Mutating a nanobody against a PadR family transcription regulator

A mostly helical surface that mixes an exposed tryptophan and aliphatic side chains with glutamates and arginines poses an awkward problem: a binder must cover the nonpolar parts without stripping water from charges it cannot pair. Such was the site on this target, a transcription regulator PadR N-terminal domain-containing protein from Bacillota. All structures and binding effects described here were computed, and none was measured.

Target sequence: MSRANSLQTEQLTDSAYYILLALIVPRHGYAIMKYIEELTDGEVKIGPATLYTLIKKMQKTGYILLNEDDDDRRKTYQLTAKGEWVITAEIERRLRMARHGNAALHQSKEEASHEKE

Starting nanobody (VHH): QVQLQESGGGLEQAGDSLRLSCAASGLTFDIYGAGWFRQAPGKEREFVAYIMAILGSTYYTNSVKGRFTISRDNAKNTVYLQMNSLKPEDTAVYYCARKRRASEDFSPSTFDYWGQGTQVTVSS

Predicted structure:
Amino acid sequence: MSRANSLQTEQLTDSAYYILLALIVPRHGYAIMKYIEELTDGEVKIGPATLYTLIKKMQKTGYILLNEDDDDRRKTYQLTAKGEWVITAEIERRLRMARHGNAALHQSKEEASHEKE
Amino acid sequence: QVQLQESGGGLEQAGDSLRLSCAASGLTFDIYGAGWFRQAPGKEREFVAYIMAILGSTYYTNSVKGRFTISRDNAKNTVYLQMNSLKPEDTAVYYCARKRRASEDFSPSTFDYWGQGTQVTVSS
């Protein structure tokens, strides 16, 4: 089968987004889950199965790497340079989406006010 | 109407400093990356410097590292290029541009709005 679907999207699912956020600072897998839950006050919880699946995918795409030093038995993950760019782009995209929403709501209020005249 | 307007260009001697400004109207820089490009006569437009929106990380082409500094002032919706230790090979029209989305690809096609350019001429 040809690789017609080899192009990567830079848009992230919410779970992938939060995992990459947690790895702006290197962390092992349990610390990733704990960080996300604390950051979001429990609104986002990522279980081990989802975490493991996404970690493998992001390692394969080159977004994160495993830092397993000779003297450190703990598996610590961190962003690659490519991963840093991907999470930065996604943060920017989500901020733009929020700004667009606020602008649309403000415009709707102004149009309603002008119609009263 | 979306516009980027460069200013601050001029004629300088080698070793001098110059600061370029890029003011935006009708669009914002604060959540977009921004860059500077330059085009010397007879050459293609080349990447000079880039600044990320959120993290503020900066990137430079090798020939300007240590001499040029890109910065931004979000309150003024303006991006700057401080050019120190100018050399004759820095002579070019300098363009500012807004990055469509963050990426390591600094080719011109990844920028969606461009200024009209400001001339910098450095004599020896």

Numbering runs sequentially along each chain rather than by an antibody scheme. Initially, the binder's CDR1 lay against target Leu95, Arg96 and Arg99, while CDR2 and CDR3 gathered around target Trp85 and Thr88. Each round mutated the best binder so far, called the parent sequence.

Round 1. Ile31→Arg/Met52→Gly reduced predicted binding. In the parent, Ile31 of CDR1 rested on target Leu95, Arg96 and Arg99, and Met52 of CDR2 on target Trp85 and Thr88. The variant could not be placed reliably, so any explanation is inference: arginine may have been repelled by the target's arginines, and glycine left no side chain to cover the tryptophan.

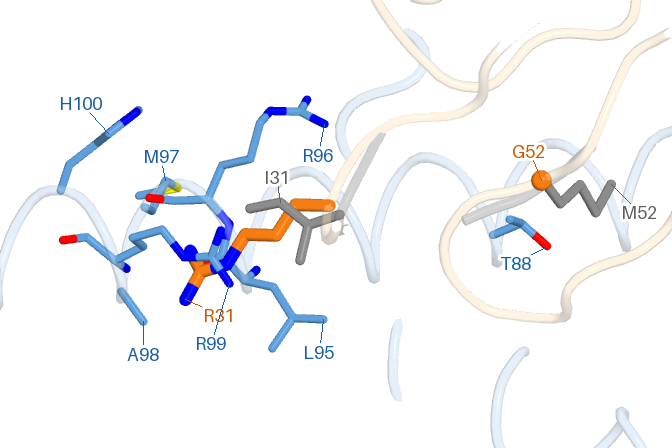
Ile31→Arg/Met52→Gly laid onto the parent's pose, with old side chains gray, new ones orange and target residues, including Thr88, Leu95, Arg96 and Arg99, blue. The close-ups each come from a single predicted structure, whose polar contacts are dashed; some don't hold up in repeat predictions, and the text doesn't count them.

Round 2. Ile31→Gln/Glu104→Lys left predicted binding about unchanged, and the parent stayed. In a shifted pose, Gln31 touched only target Leu95, while Lys104 in CDR3 leaned on target Trp85 as the glutamate had. Binder Asp30 lost its salt bridge to target Arg99, but new contacts, including a hydrogen bond from binder Tyr32 to that arginine, may have compensated.

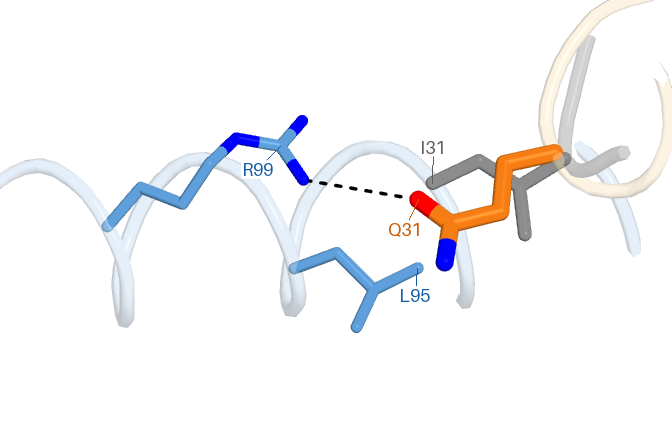
Ile31→Gln beside target Leu95 and Arg99, with the parent laid onto the new pose.

Round 3. Tyr32→Asp/Met52→Gln was computed to be unfavorable. Tyr32 had lain against target Arg96, and Met52 against target Trp85 and Thr88. No dependable pose emerged. Trading aromatic and thioether surfaces for more strongly hydrated groups plausibly cost packing, although neither mutation was tested alone.

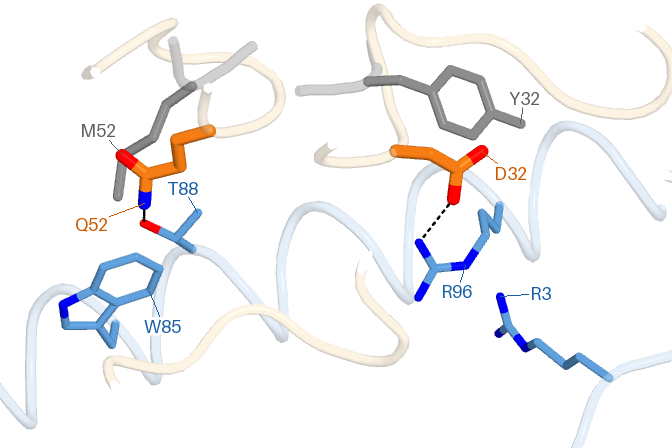
Tyr32→Asp/Met52→Gln with target Trp85, Thr88 and Arg96.

Round 4. With Ala102→Ile/Phe106→Met, predicted affinity was about the same, and the pair was not kept. Ala102 in CDR3 had nestled against target Trp85, Thr88 and Ala89; the bulkier isoleucine met target Ala89, Glu92, Arg93 and Arg96. Met106 made no lasting contact where phenylalanine had touched target Trp85. Contacts gained farther along the helix apparently offset those lost around the tryptophan.

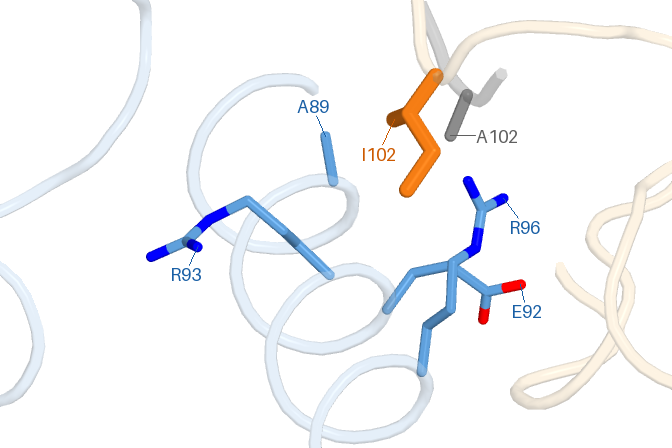
Ala102→Ile with target Ala89, Glu92, Arg93 and Arg96, the parent overlaid on the new pose.

Round 5. Tyr50→Leu/Tyr59→Asn brought no clear predicted gain or loss, so both CDR2 tyrosines stayed. Each had packed against target Trp85. Leucine preserved that contact, whereas asparagine only grazed the ring, suggesting that neither position strictly needed an aromatic side chain in this pose.

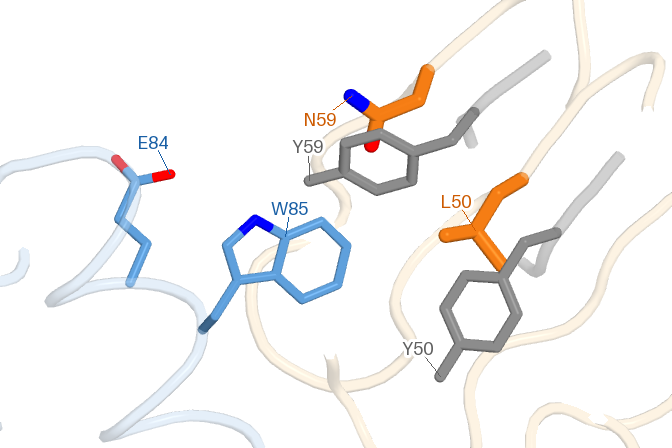
Tyr50→Leu/Tyr59→Asn beside target Glu84 and Trp85.

Round 6. Ala102→Tyr/Phe106→Asp made the nanobody less likely to bind, by the model. Both original residues had touched target Trp85, and the variant had no trustworthy pose. Isoleucine and methionine had been tolerated here, so tyrosine may have exceeded the available room, or aspartate may have been costly to desolvate beside the indole.

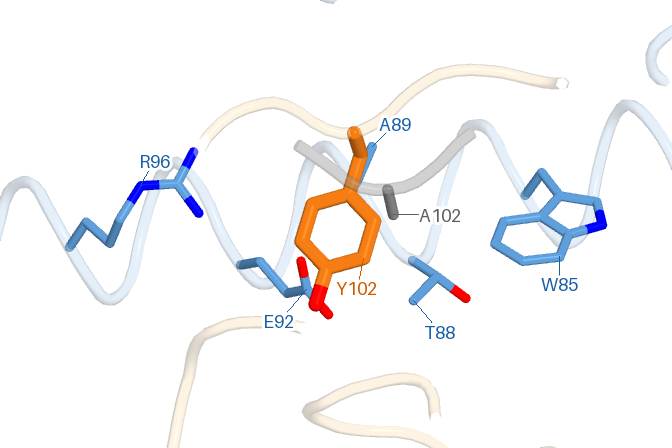
Ala102→Tyr laid onto the parent's pose, with target Trp85, Thr88, Ala89, Glu92 and Arg96.

Round 7. Glu104→Phe lowered predicted affinity. The glutamate had rested against target Trp85, and although two aromatic rings might seem natural partners, the variant could not be positioned with confidence. Since lysine had been accommodated, loss of the negative charge was an unlikely cause; the bulky ring may simply have fitted poorly.

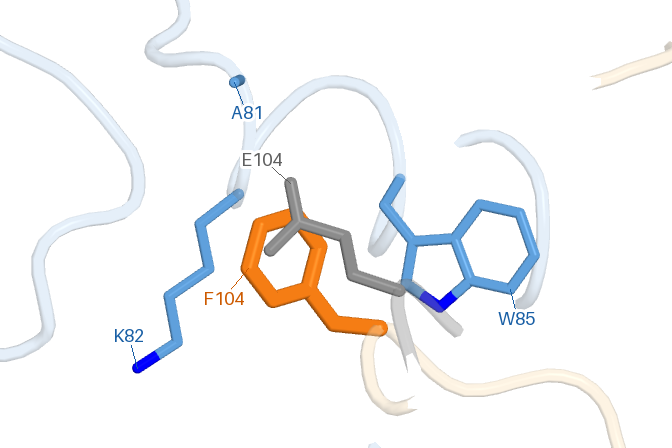
Glu104→Phe near target Ala81, Lys82 and Trp85.

Round 8. Gly33→Asp/Ser103→Arg was computed to be roughly neutral and was not adopted. Gly33 in CDR1 had only brushed target Glu92, and aspartate put a like charge close to it. Position 103 in CDR3 stayed at the margin of target Trp85. The contacts did not explain why the expected repulsion carried no evident cost.

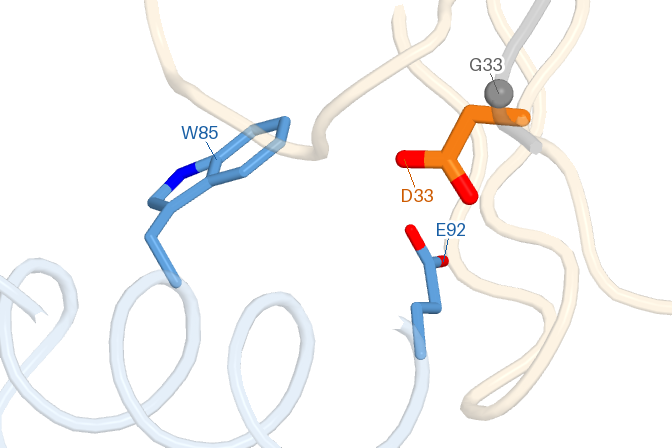
Gly33→Asp with target Trp85 and Glu92.

Round 9. After Asp30→Pro/Leu55→Met, predicted binding was essentially unchanged, and the parent stood. Proline gave up the salt bridge to target Arg99. In CDR2, where Leu55 had scarcely reached the target, methionine packed against target Leu79 and Glu84 and made a backbone hydrogen bond to the latter. The pose shifted, and binder Ser57 and Tyr59 gained hydrogen bonds to target Glu84 and Trp85, respectively. CDR2 seemed to recover what CDR1 surrendered.

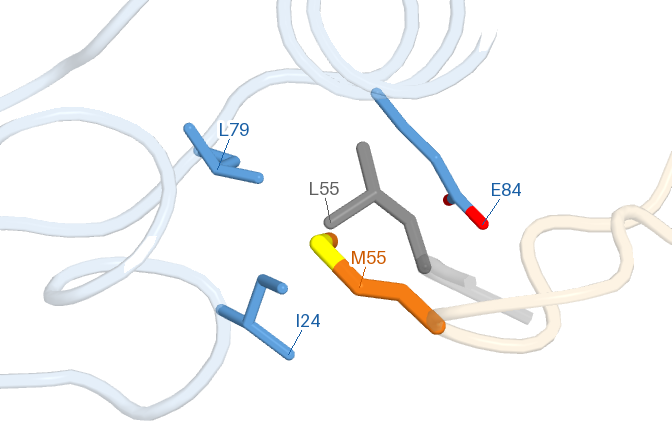
Leu55→Met with target Ile24, Leu79 and Glu84, the parent overlaid on the new pose.

Round 10. Ser103→Ala/Glu104→Pro improved predicted binding and became the parent sequence. Local contacts changed little: Ala103 still skirted target Trp85, and Pro104 packed against it as glutamate had. Elsewhere, binder Leu55 gained contact with target Ile24. Proline offers a compact, uncharged ring and restricts the backbone, which may have steadied CDR3 against the indole, but this round did not separate the two mutations.

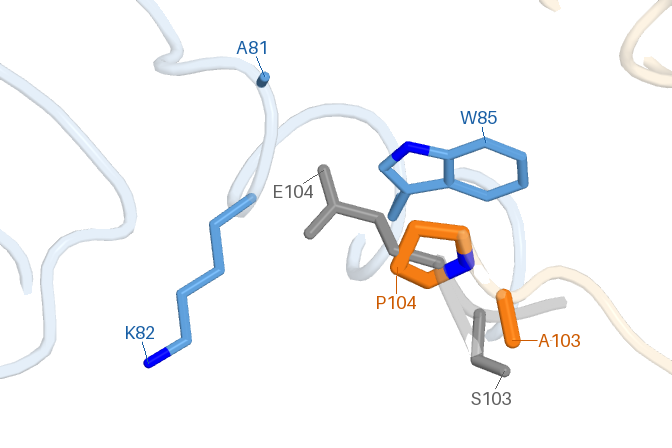
Ser103→Ala/Glu104→Pro near target Ala81, Lys82 and Trp85.

Round 11. Ile31→Leu/Tyr32→Leu gave a predicted gain, and both were carried forward. The pose shifted: position 31 moved from target Leu95 and Arg99 to Thr88, Ile91 and Glu92, and position 32 from target Arg96 to Glu92. Binder Ile54 left target Ile91 for Ile24 and Glu84, making a backbone hydrogen bond to that glutamate. The new seating apparently outweighed the loss of the salt bridge between binder Asp30 and target Arg99, though neither leucine could be credited alone.

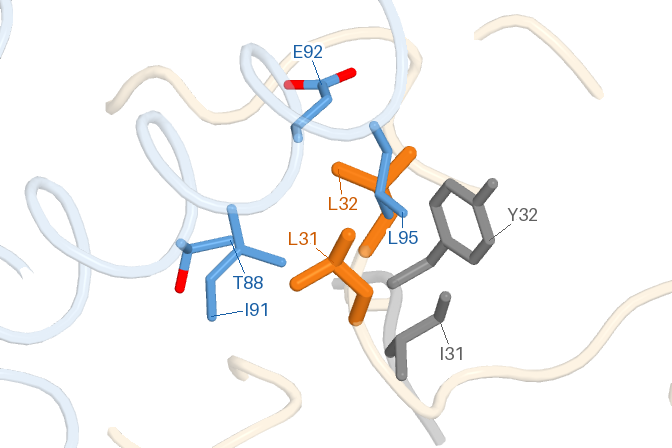
Ile31→Leu/Tyr32→Leu with target Thr88, Ile91, Glu92 and Leu95, the parent laid onto the new pose.

Round 12. Ala53→Gly was computed to be favorable and joined the parent sequence. This CDR2 position hardly touched target Glu84 before or after, but the binder's own Lys99, in CDR3, now lay against target Trp85. The benefit was probably indirect: removing the methyl group widens the range of backbone angles and may have let the loops settle more comfortably.

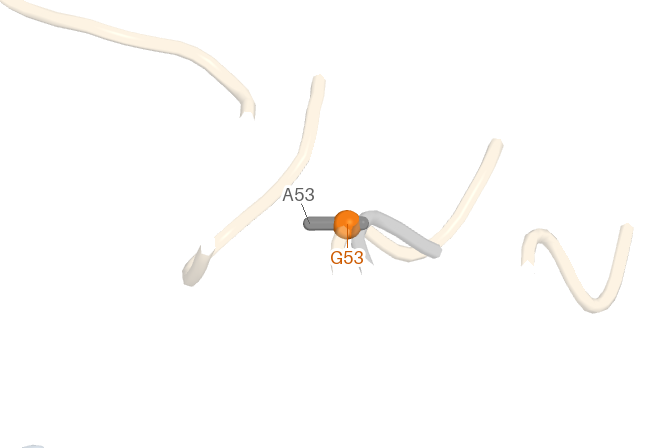
Ala53→Gly, with no target residue near enough to be drawn.

Round 13. Ala103→Ser/Asp105→Glu made little difference to predicted affinity and was set aside. Position 103 remained peripheral to target Trp85, and neither acid at 105 held a steady target contact. Binder Leu32 lost its packing against target Glu92 without an evident penalty.

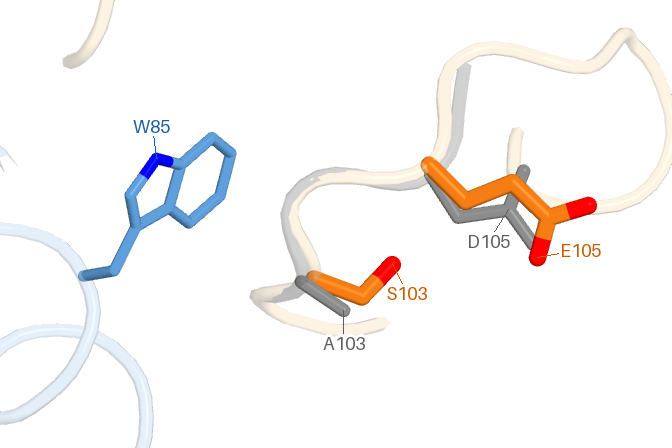
Ala103→Ser/Asp105→Glu with target Trp85.

Round 14. Gly53→Tyr/Ile54→His caused a large predicted loss. Gly53 had made only glancing contact, but Ile54 had packed against target Ile24 and Thr88 and formed a backbone hydrogen bond to target Glu84. No reliable pose was found for the variant. Tyrosine probably crowded a position where glycine had outperformed even alanine, and the more polar histidine may have replaced the aliphatic contact poorly.

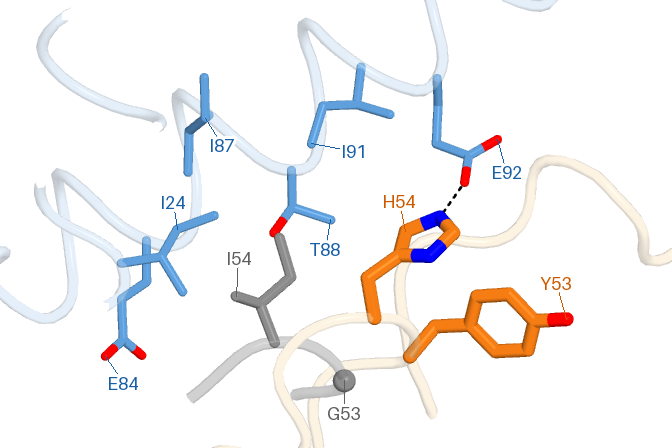
Gly53→Tyr/Ile54→His among target residues including Ile24, Glu84, Thr88 and Ile91.

Round 15. Asp30→Ser/Ala103→Ser left the nanobody about as likely to bind, by the model, and the parent was retained. Asp30 no longer had a steady partner, and serine found none either. Position 103 again only skimmed target Trp85. Its repeated tolerance of serine suggested that proline had been the more important change in round 10.

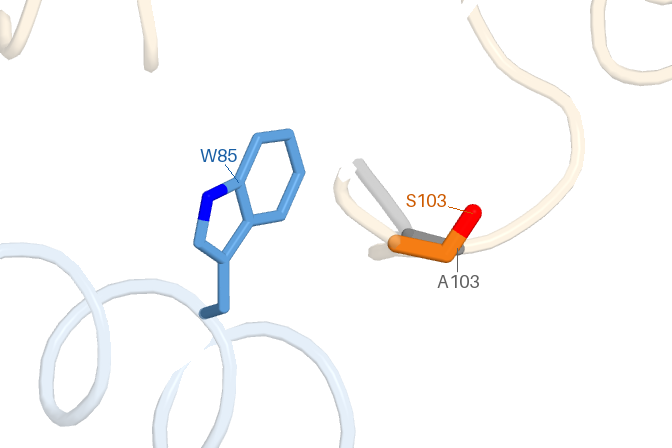
Ala103→Ser beside target Trp85.

Round 16. With Leu31→Asn/Arg101→His, predicted affinity was much lower. Leu31 had packed against target Thr88, Ile91 and Glu92, whereas asparagine barely reached the first two. Arg101 in CDR3 had lain against target Arg96 despite their like charges; histidine lost that contact and only grazed target Trp85. Binder Gly56 and Ser57 also lost their backbone hydrogen bonds to target Glu84, and binder Ala102 came away from target Trp85. Either mutation could have started this wider loosening.

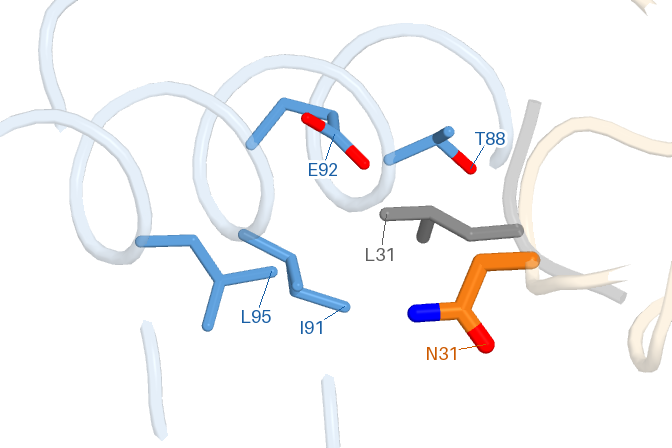
Leu31→Asn with target Thr88, Ile91, Glu92 and Leu95.

The best design was that of round 12, carrying Ile31→Leu/Tyr32→Leu/Ala53→Gly/Ser103→Ala/Glu104→Pro. Its predicted binding was greatly improved over the start, and its interface was modelled with moderate confidence.

Final nanobody: QVQLQESGGGLEQAGDSLRLSCAASGLTFDLLGAGWFRQAPGKEREFVAYIMGILGSTYYTNSVKGRFTISRDNAKNTVYLQMNSLKPEDTAVYYCARKRRAAPDFSPSTFDYWGQGTQVTVSS

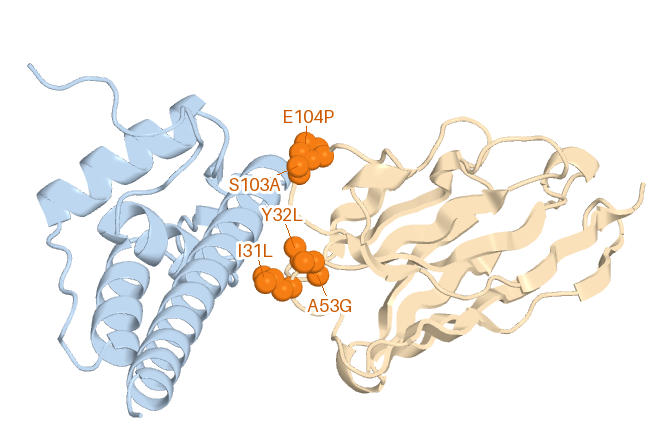
The final complex, with the target pale blue, the binder pale orange and side chains that differ from the start as orange spheres.

The predictions favor a binder that surrounds target Trp85 with largely nonpolar surface, supplied here by binder Tyr50, Met52, Tyr59, Ala102, Pro104 and Phe106, with Lys99 alongside. They also favor a CDR2 that engages target Glu84 through backbone hydrogen bonds from positions 54 to 57, with glycine at 53 and aliphatic side chains at 54 and 55 against target Ile24. In CDR1, paired leucines at 31 and 32 suit the target helix around Thr88, Ile91 and Glu92, even at the price of a salt bridge.

Binder positions 30, 103 and 105 appear tolerant of the changes tried. The predictions argue against phenylalanine at 104 and, less certainly because the mutations came in pairs, against large rings at 53, 54 or 102, arginine or asparagine at 31, glycine or glutamine at 52, aspartate at 32 or 106, and histidine at 101.